Client: The target is a STAS domain-containing protein from Hymenobacter: MEVYREILPNSYLLILADDDAPTAEAQLSSALRLASRSGKPSIWVDCSHLHHLPLSSLRVLLRYYRRLRARQVPLVLCHLGDAAHQLLAKLPTASCPPVVPSLLDAERYCQYRHPLAAHHRVAS

The starting nanobody, numbered sequentially along its chain, is: QVQLVESGGGVVQAGGSLRLSCAASGSTSNIKIWAWYRQAPGNVRRLVAAIYGRKGFTNYEDSVRGRFTISRDNAENTVSLQMNSLKPEDTAIYYCNVKERVGSDGELESSWGQGTQVTVSS

Predicted starting complex, target first:
Amino acid sequence: MEVYREILPNSYLLILADDDAPTAEAQLSSALRLASRSGKPSIWVDCSHLHHLPLSSLRVLLRYYRRLRARQVPLVLCHLGDAAHQLLAKLPTASCPPVVPSLLDAERYCQYRHPLAAHHRVAS
Amino acid sequence: QVQLVESGGGVVQAGGSLRLSCAASGSTSNIKIWAWYRQAPGNVRRLVAAIYGRKGFTNYEDSVRGRFTISRDNAENTVSLQMNSLKPEDTAIYYCNVKERVGSDGELESSWGQGTQVTVSS
């Protein structure tokens, strides 16, 4: 698994992608640390390029979700595979990050739940 | 920096086919993800297809799966989108996109083409 990032106008986008080389949990932790310090109003995790999200990576995402929620910064999971979605369904609702089908849905979610994060979209 | 030029757009009847092509020039060694996006009038730009990784993993928007095929030619630094069984809903401006590594920690930057119009008449 490779972790890429893209700086968007209203979000910090992490792109998780399958690769031939194994990727350590530390790469995801480092990317989330940078995202959490970026000052962006939201963080989106795009899983559309993954076949499987490792359980260790899911645990890292949940850890950062708790930290970011305490600071009122949304962490949204996009294009989550069925296996990972079923694992999240076993968690208490307060412990589960929002899961949406697309990056457009991530934008809509952040716009409606966090008006400060979405105010530039409404103004233009 | 990478510069992108799209070609192959046009007007076609429903059920027809088009092949889009995108040529990359400049420093292309750091390109990690090749993609096609489209933007219909009044809508946001959306991912259509992407190709990435050394083995050429692919991903498609659900509405185009089985009809569109993304491919790349690393020797020519091109990405192509074969669009079959075109529908009026496929009418949009199609944009070539590449995501290039620009930092040490997996940071990507996007470069965009100017866009090519695809119009599917009913």

Consultant: All structures and outcomes here are computed, with none measured in an experiment.

Client: What's the binding outcome of N59H?

Consultant: A predicted reduction. The binder's Asn59, in CDR2, hydrogen bonds to the backbone of target Ser48. A bulkier histidine ring may not fit against that loop, though the variant cannot be placed reliably. The starting design remains the parent.

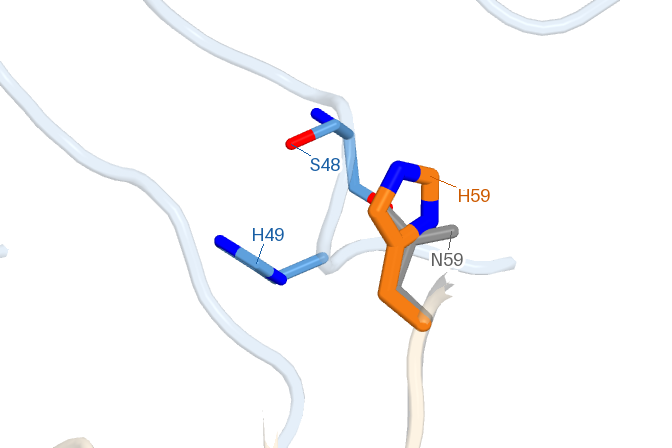
N59H laid onto the parent's pose near Ser48 and His49, with the old side chain gray, the new one orange and target residues blue. The close-ups each come from a single predicted structure, whose polar contacts are dashed; the text follows the consensus of the predictions, so the two can differ.

Client: Does L108S weaken or strengthen the association?

Consultant: Neither, by prediction. Leu108, in CDR3, rests against target Tyr4 and makes a backbone hydrogen bond with Arg5 on the same strand. Serine offers less nonpolar surface but could keep that bond. Its position is uncertain, and the parent stays.

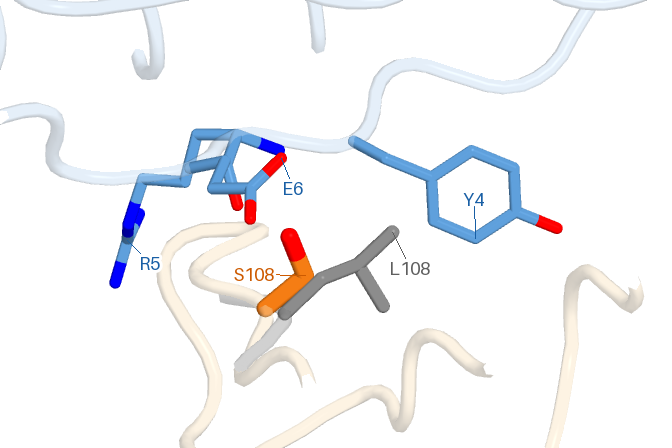
L108S overlaid on the parent's pose, with target Tyr4, Arg5 and Glu6.

Client: Should I prioritize K99L when choosing binders to make?

Consultant: No, predicted binding falls. Lys99, in CDR3, forms a salt bridge with target Glu6 and lies against Ile15. Leucine keeps hydrocarbon but removes the charge, a plausible cause, although no dependable pose emerges.

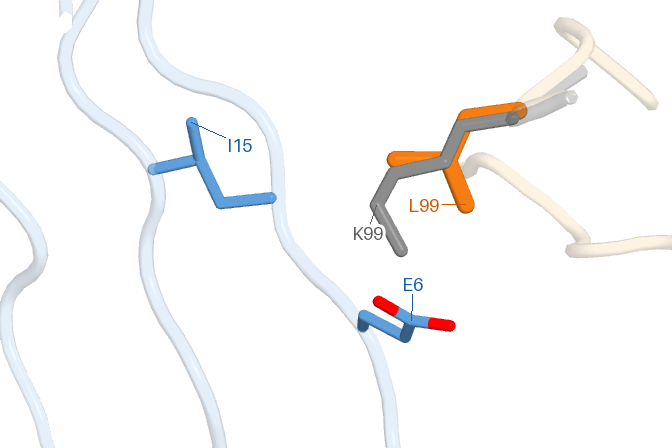
K99L overlaid on the parent's pose, with target Glu6 and Ile15.

Client: What would you expect from L108N?

Consultant: Expect roughly unchanged binding. The nanobody sits differently, with Asn108 only grazing target Arg5 and lacking leucine's Tyr4 contact and backbone bond. With the pose altered, this says little about the original site.

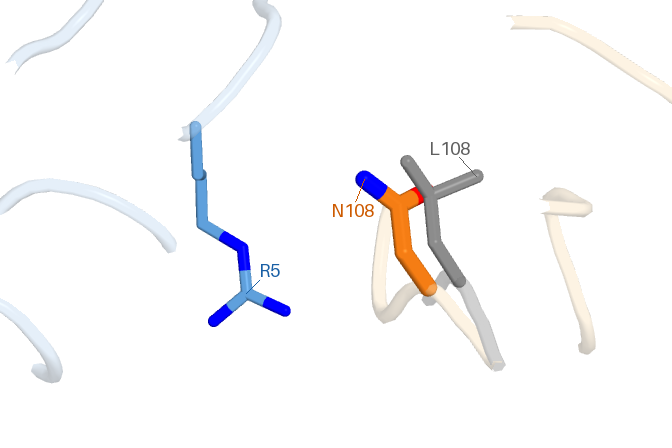
L108N with the parent laid onto the new pose, near target Arg5.

Client: Does binding survive K55V intact?

Consultant: No, it is predicted to weaken. Lys55, in CDR2, forms a salt bridge with target Asp20. Short, branched, nonpolar valine may be a poor neighbor for this acidic loop, but the model leaves its contacts unresolved.

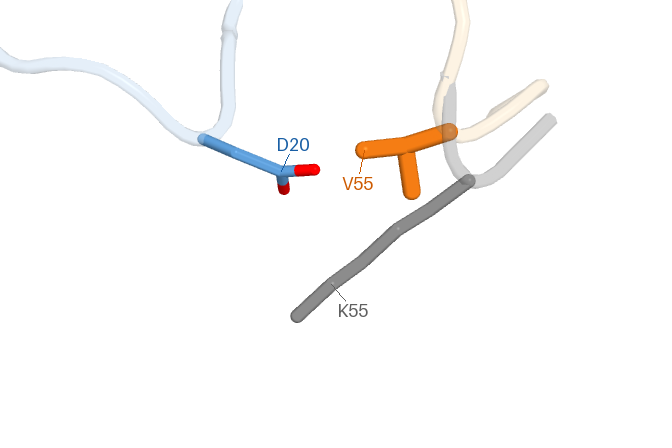
K55V overlaid on the parent's pose, with target Asp20.

Client: Gain, loss or no change from G106F?

Consultant: No predicted change. Gly106, in CDR3, bonds backbone to backbone with target Arg5. That bond needs no particular side chain, which might explain why a large ring is tolerated, though the variant's placement is doubtful.

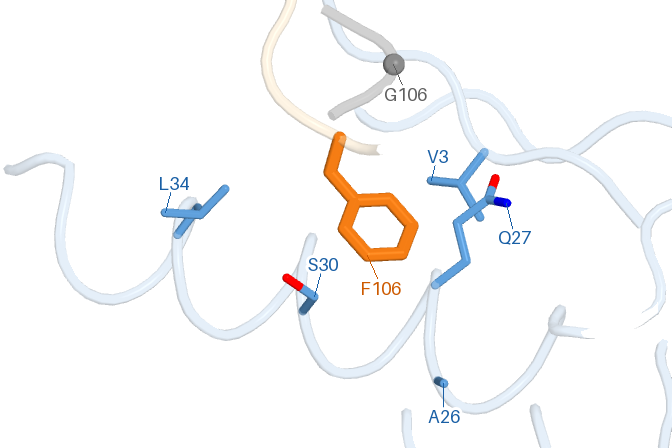
G106F with target Val3, Ala26, Gln27, Ser30 and Leu34.

Client: What does R54N do to binding?

Consultant: No meaningful shift is predicted. Arg54, in CDR2, only brushes target Asp20, and asparagine similarly brushes Asp19. The positive charge seems dispensable at this edge of the interface.

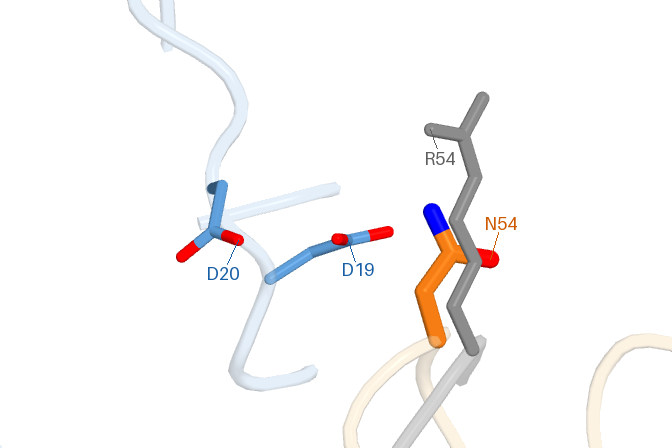
R54N with target Asp19 and Asp20.

Client: Does Y52D weaken or strengthen the association?

Consultant: It does neither in the predictions. Tyr52, in CDR2, sits against target Ala17 and His49 and hydrogen bonds to the His49 backbone. Aspartate gives these up and just reaches Asp18, so the ring apparently contributes less than its contacts suggest.

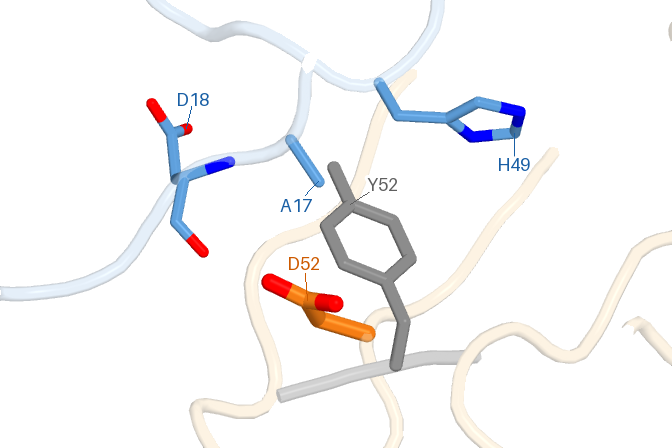
Y52D with target Ala17, Asp18 and His49.

Client: Should I prioritize G106D?

Consultant: No, deprioritize it; computed binding falls. The parent's backbone bond with target Arg5 cannot be confirmed, because the variant has no trustworthy pose. Since phenylalanine is tolerated, charge is a likelier problem than size, but contacts don't settle it.

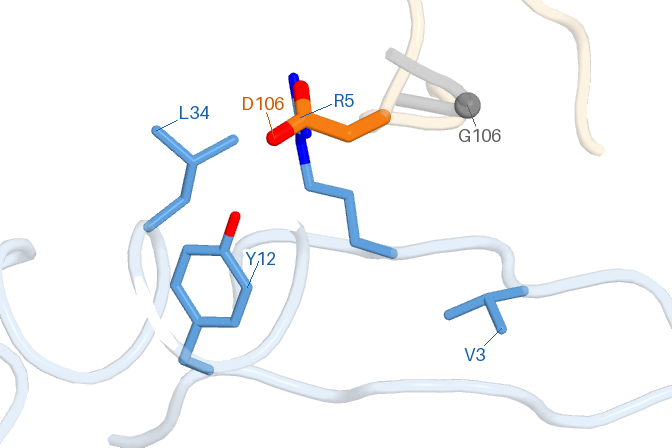
G106D overlaid on the parent's pose, with target Val3, Arg5, Tyr12 and Leu34.

Client: What would you expect if I tested K99I?

Consultant: Weaker binding, likely. Isoleucine, like leucine, could in principle touch target Ile15 but cannot pair with Glu6. Its pose is also unreliable, yet both losses point toward needing lysine's charge.

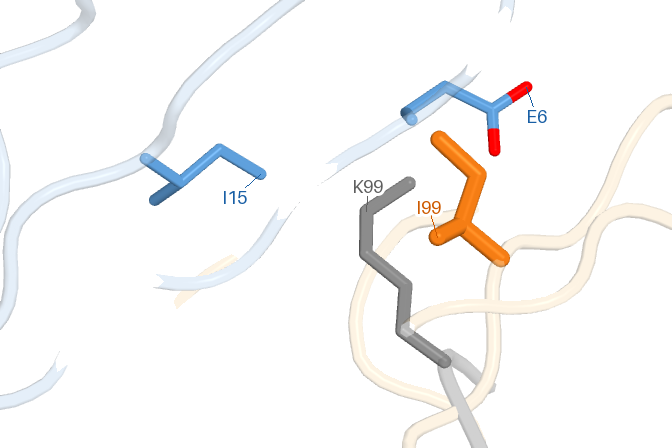
K99I with target Glu6 and Ile15.

Client: Does binding survive E107G?

Consultant: Yes, it is predicted to stay intact. Glu107, in CDR3, leans on target Arg5, and glycine removes that side chain. The contact may add little in this parent, though the variant's geometry is uncertain.

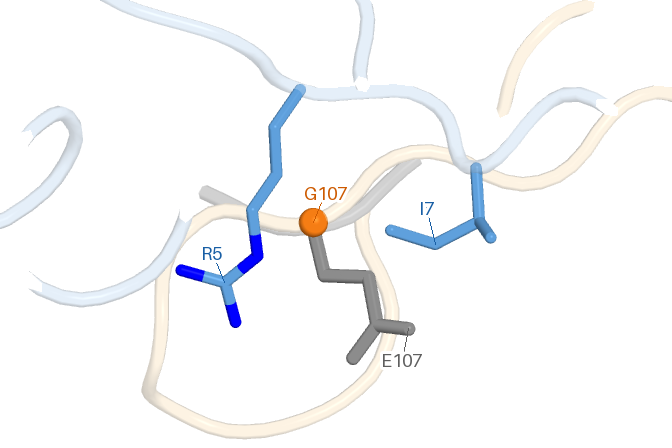
E107G overlaid on the parent's pose, with target Arg5 and Ile7.

Client: Gain, loss or no change from R54V?

Consultant: A predicted loss. Arginine's faint contact with target Asp20 hardly explains it, and valine yields no clear pose. As asparagine is tolerated, this spot may prefer a polar residue, or branching may disturb the loop.

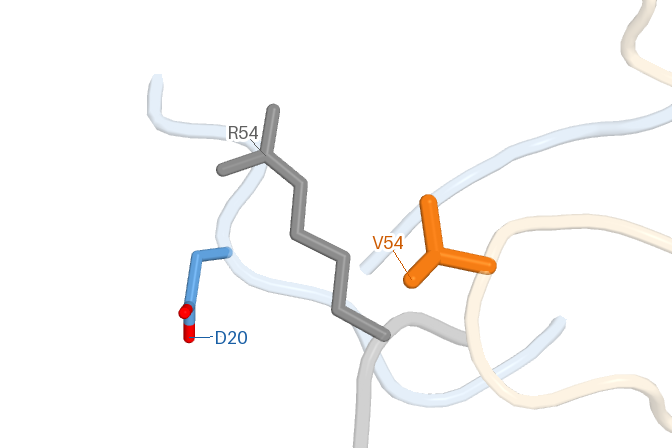
R54V with target Asp20.

Client: What's the binding outcome of L108H?

Consultant: No meaningful shift in the computed result. Whether histidine keeps leucine's contacts with target Tyr4 and Arg5 is unresolved. Serine, asparagine and histidine all fare like leucine, suggesting little side-chain preference in this parent.

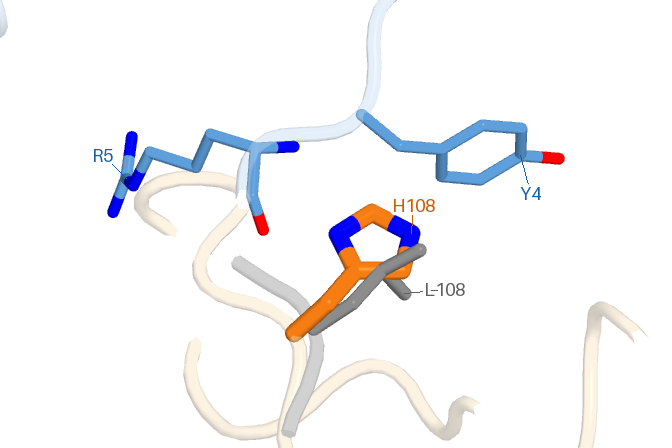
L108H overlaid on the parent's pose, with target Tyr4 and Arg5.

Client: Does Y52T weaken or strengthen the association?

Consultant: It strengthens it, by prediction. Threonine only skims target Ala17, Asp18 and His49, and binder Asn59 loses its bond to Ser48. However, the binder's framework Leu47 now meets target His49, and its Phe57 gains contacts with Asp19 and Asp20.

Removing the ring may let these neighbors settle closer. Aspartate is also small but brings no gain, perhaps because its charge is unwelcome beside Asp18. Y52T becomes the parent.

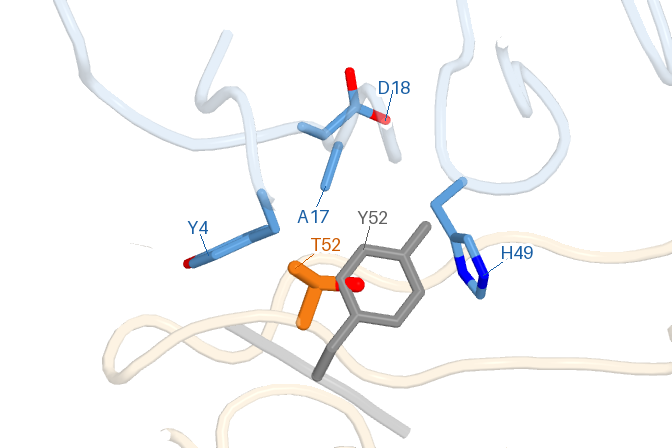
Y52T with target Tyr4, Ala17, Asp18 and His49.

Client: Should I prioritize K55Q on this parent?

Consultant: Yes, predicted binding rises. Lysine's packing and salt bridge with target Asp20 give way to a light touch, and binder Asn59 loses the packing and hydrogen bond it has with target His51 in this parent. Those losses don't explain the gain.

Set beside valine, tried in the earlier parent, glutamine suggests that a long polar side chain matters more than charge. K55Q is carried forward with Y52T.

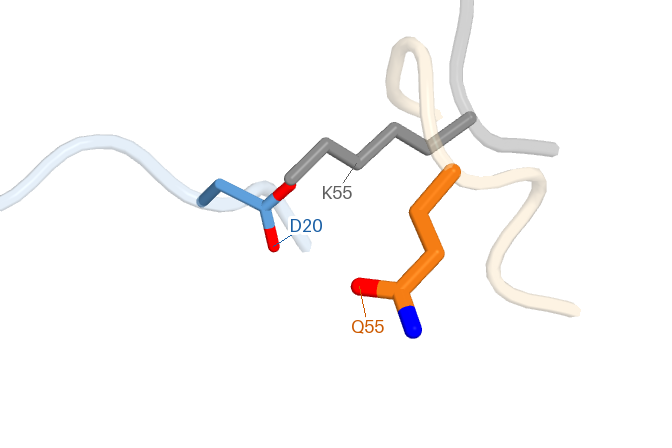
K55Q with target Asp20.

Client: What would you expect from adding G106V?

Consultant: Expect about the same binding. Valine keeps the backbone bond with target Arg5 and adds packing on Tyr4, while binder Asn59 regains its His51 contacts. But binder Asp62 comes near target Asp82, and their repulsion may offset those gains. The parent keeps glycine.

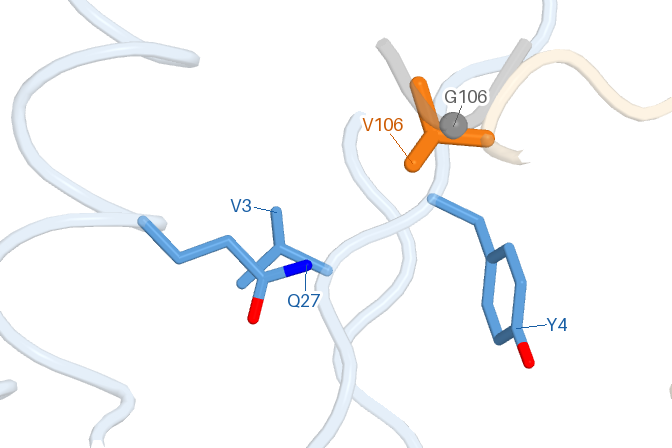
G106V with target Val3, Tyr4 and Gln27.

Client: Does binding survive S110N intact?

Consultant: Yes, and it is predicted to improve. Ser110, in CDR3, hydrogen bonds to target Glu6 through both backbone and side chain. Asparagine keeps only the side-chain bond, while binder Asp105 gains a salt bridge with target Arg5. The longer amide may shift the loop enough to allow that pairing. S110N is kept.

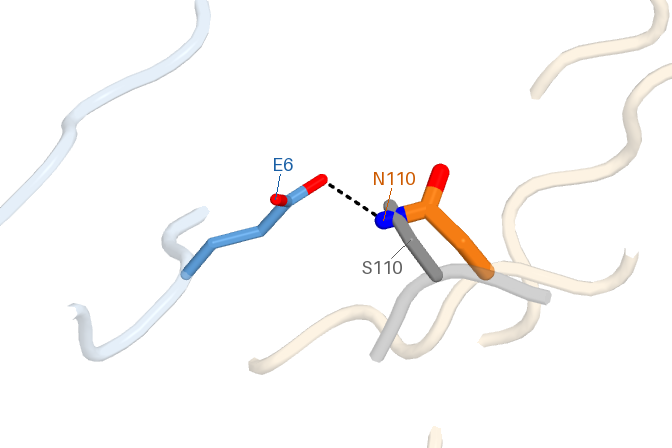
S110N with target Glu6.

Client: Which design is best overall?

Consultant: The one combining Y52T, K55Q and S110N, with a confidently modelled interface and far better predicted binding than the start: QVQLVESGGGVVQAGGSLRLSCAASGSTSNIKIWAWYRQAPGNVRRLVAAITGRQGFTNYEDSVRGRFTISRDNAENTVSLQMNSLKPEDTAIYYCNVKERVGSDGELENSWGQGTQVTVSS

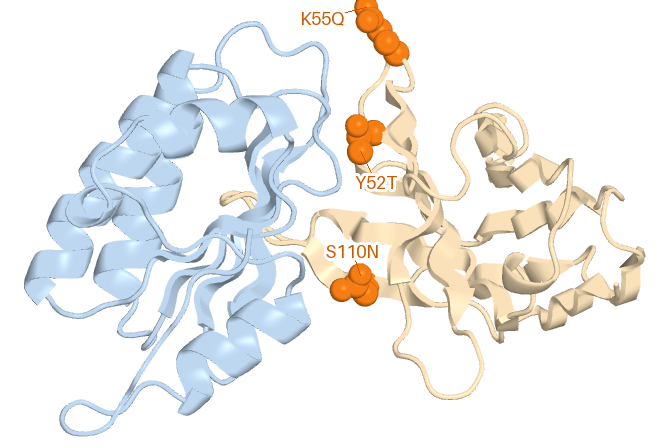
The final complex, target pale blue and binder pale orange, with side chains that differ from the start as orange spheres.

Client: What does this target want from a binder?

Consultant: The predictions favor a grip on two regions. Along the target strand from Tyr4 to Glu6, CDR3 makes backbone bonds to Arg5 through Gly106 and Leu108, with acidic Asp105 and Glu107 pairing with that arginine. Target Glu6 is best served by positive Lys99 and the amide of Asn110, while binder Lys32 and Leu108 cover Tyr4.

At the target loops spanning Asp18 to Asp20 and Ser48 to His51, the predictions favor small, neutral Thr52, polar Gln55 and compact Asn59, which in the final model bonds to Asp18, His49 and His51. The binder's Phe57, Ile33 and Leu47 supply nonpolar packing here, and its framework Val44 meets target Leu104.

The predictions argue against leucine or isoleucine at binder position 99, valine at 54 or 55, histidine at 59 and aspartate at 106. Positions 107 and 108 look more forgiving, but that evidence comes from the starting design and from uncertain or shifted poses.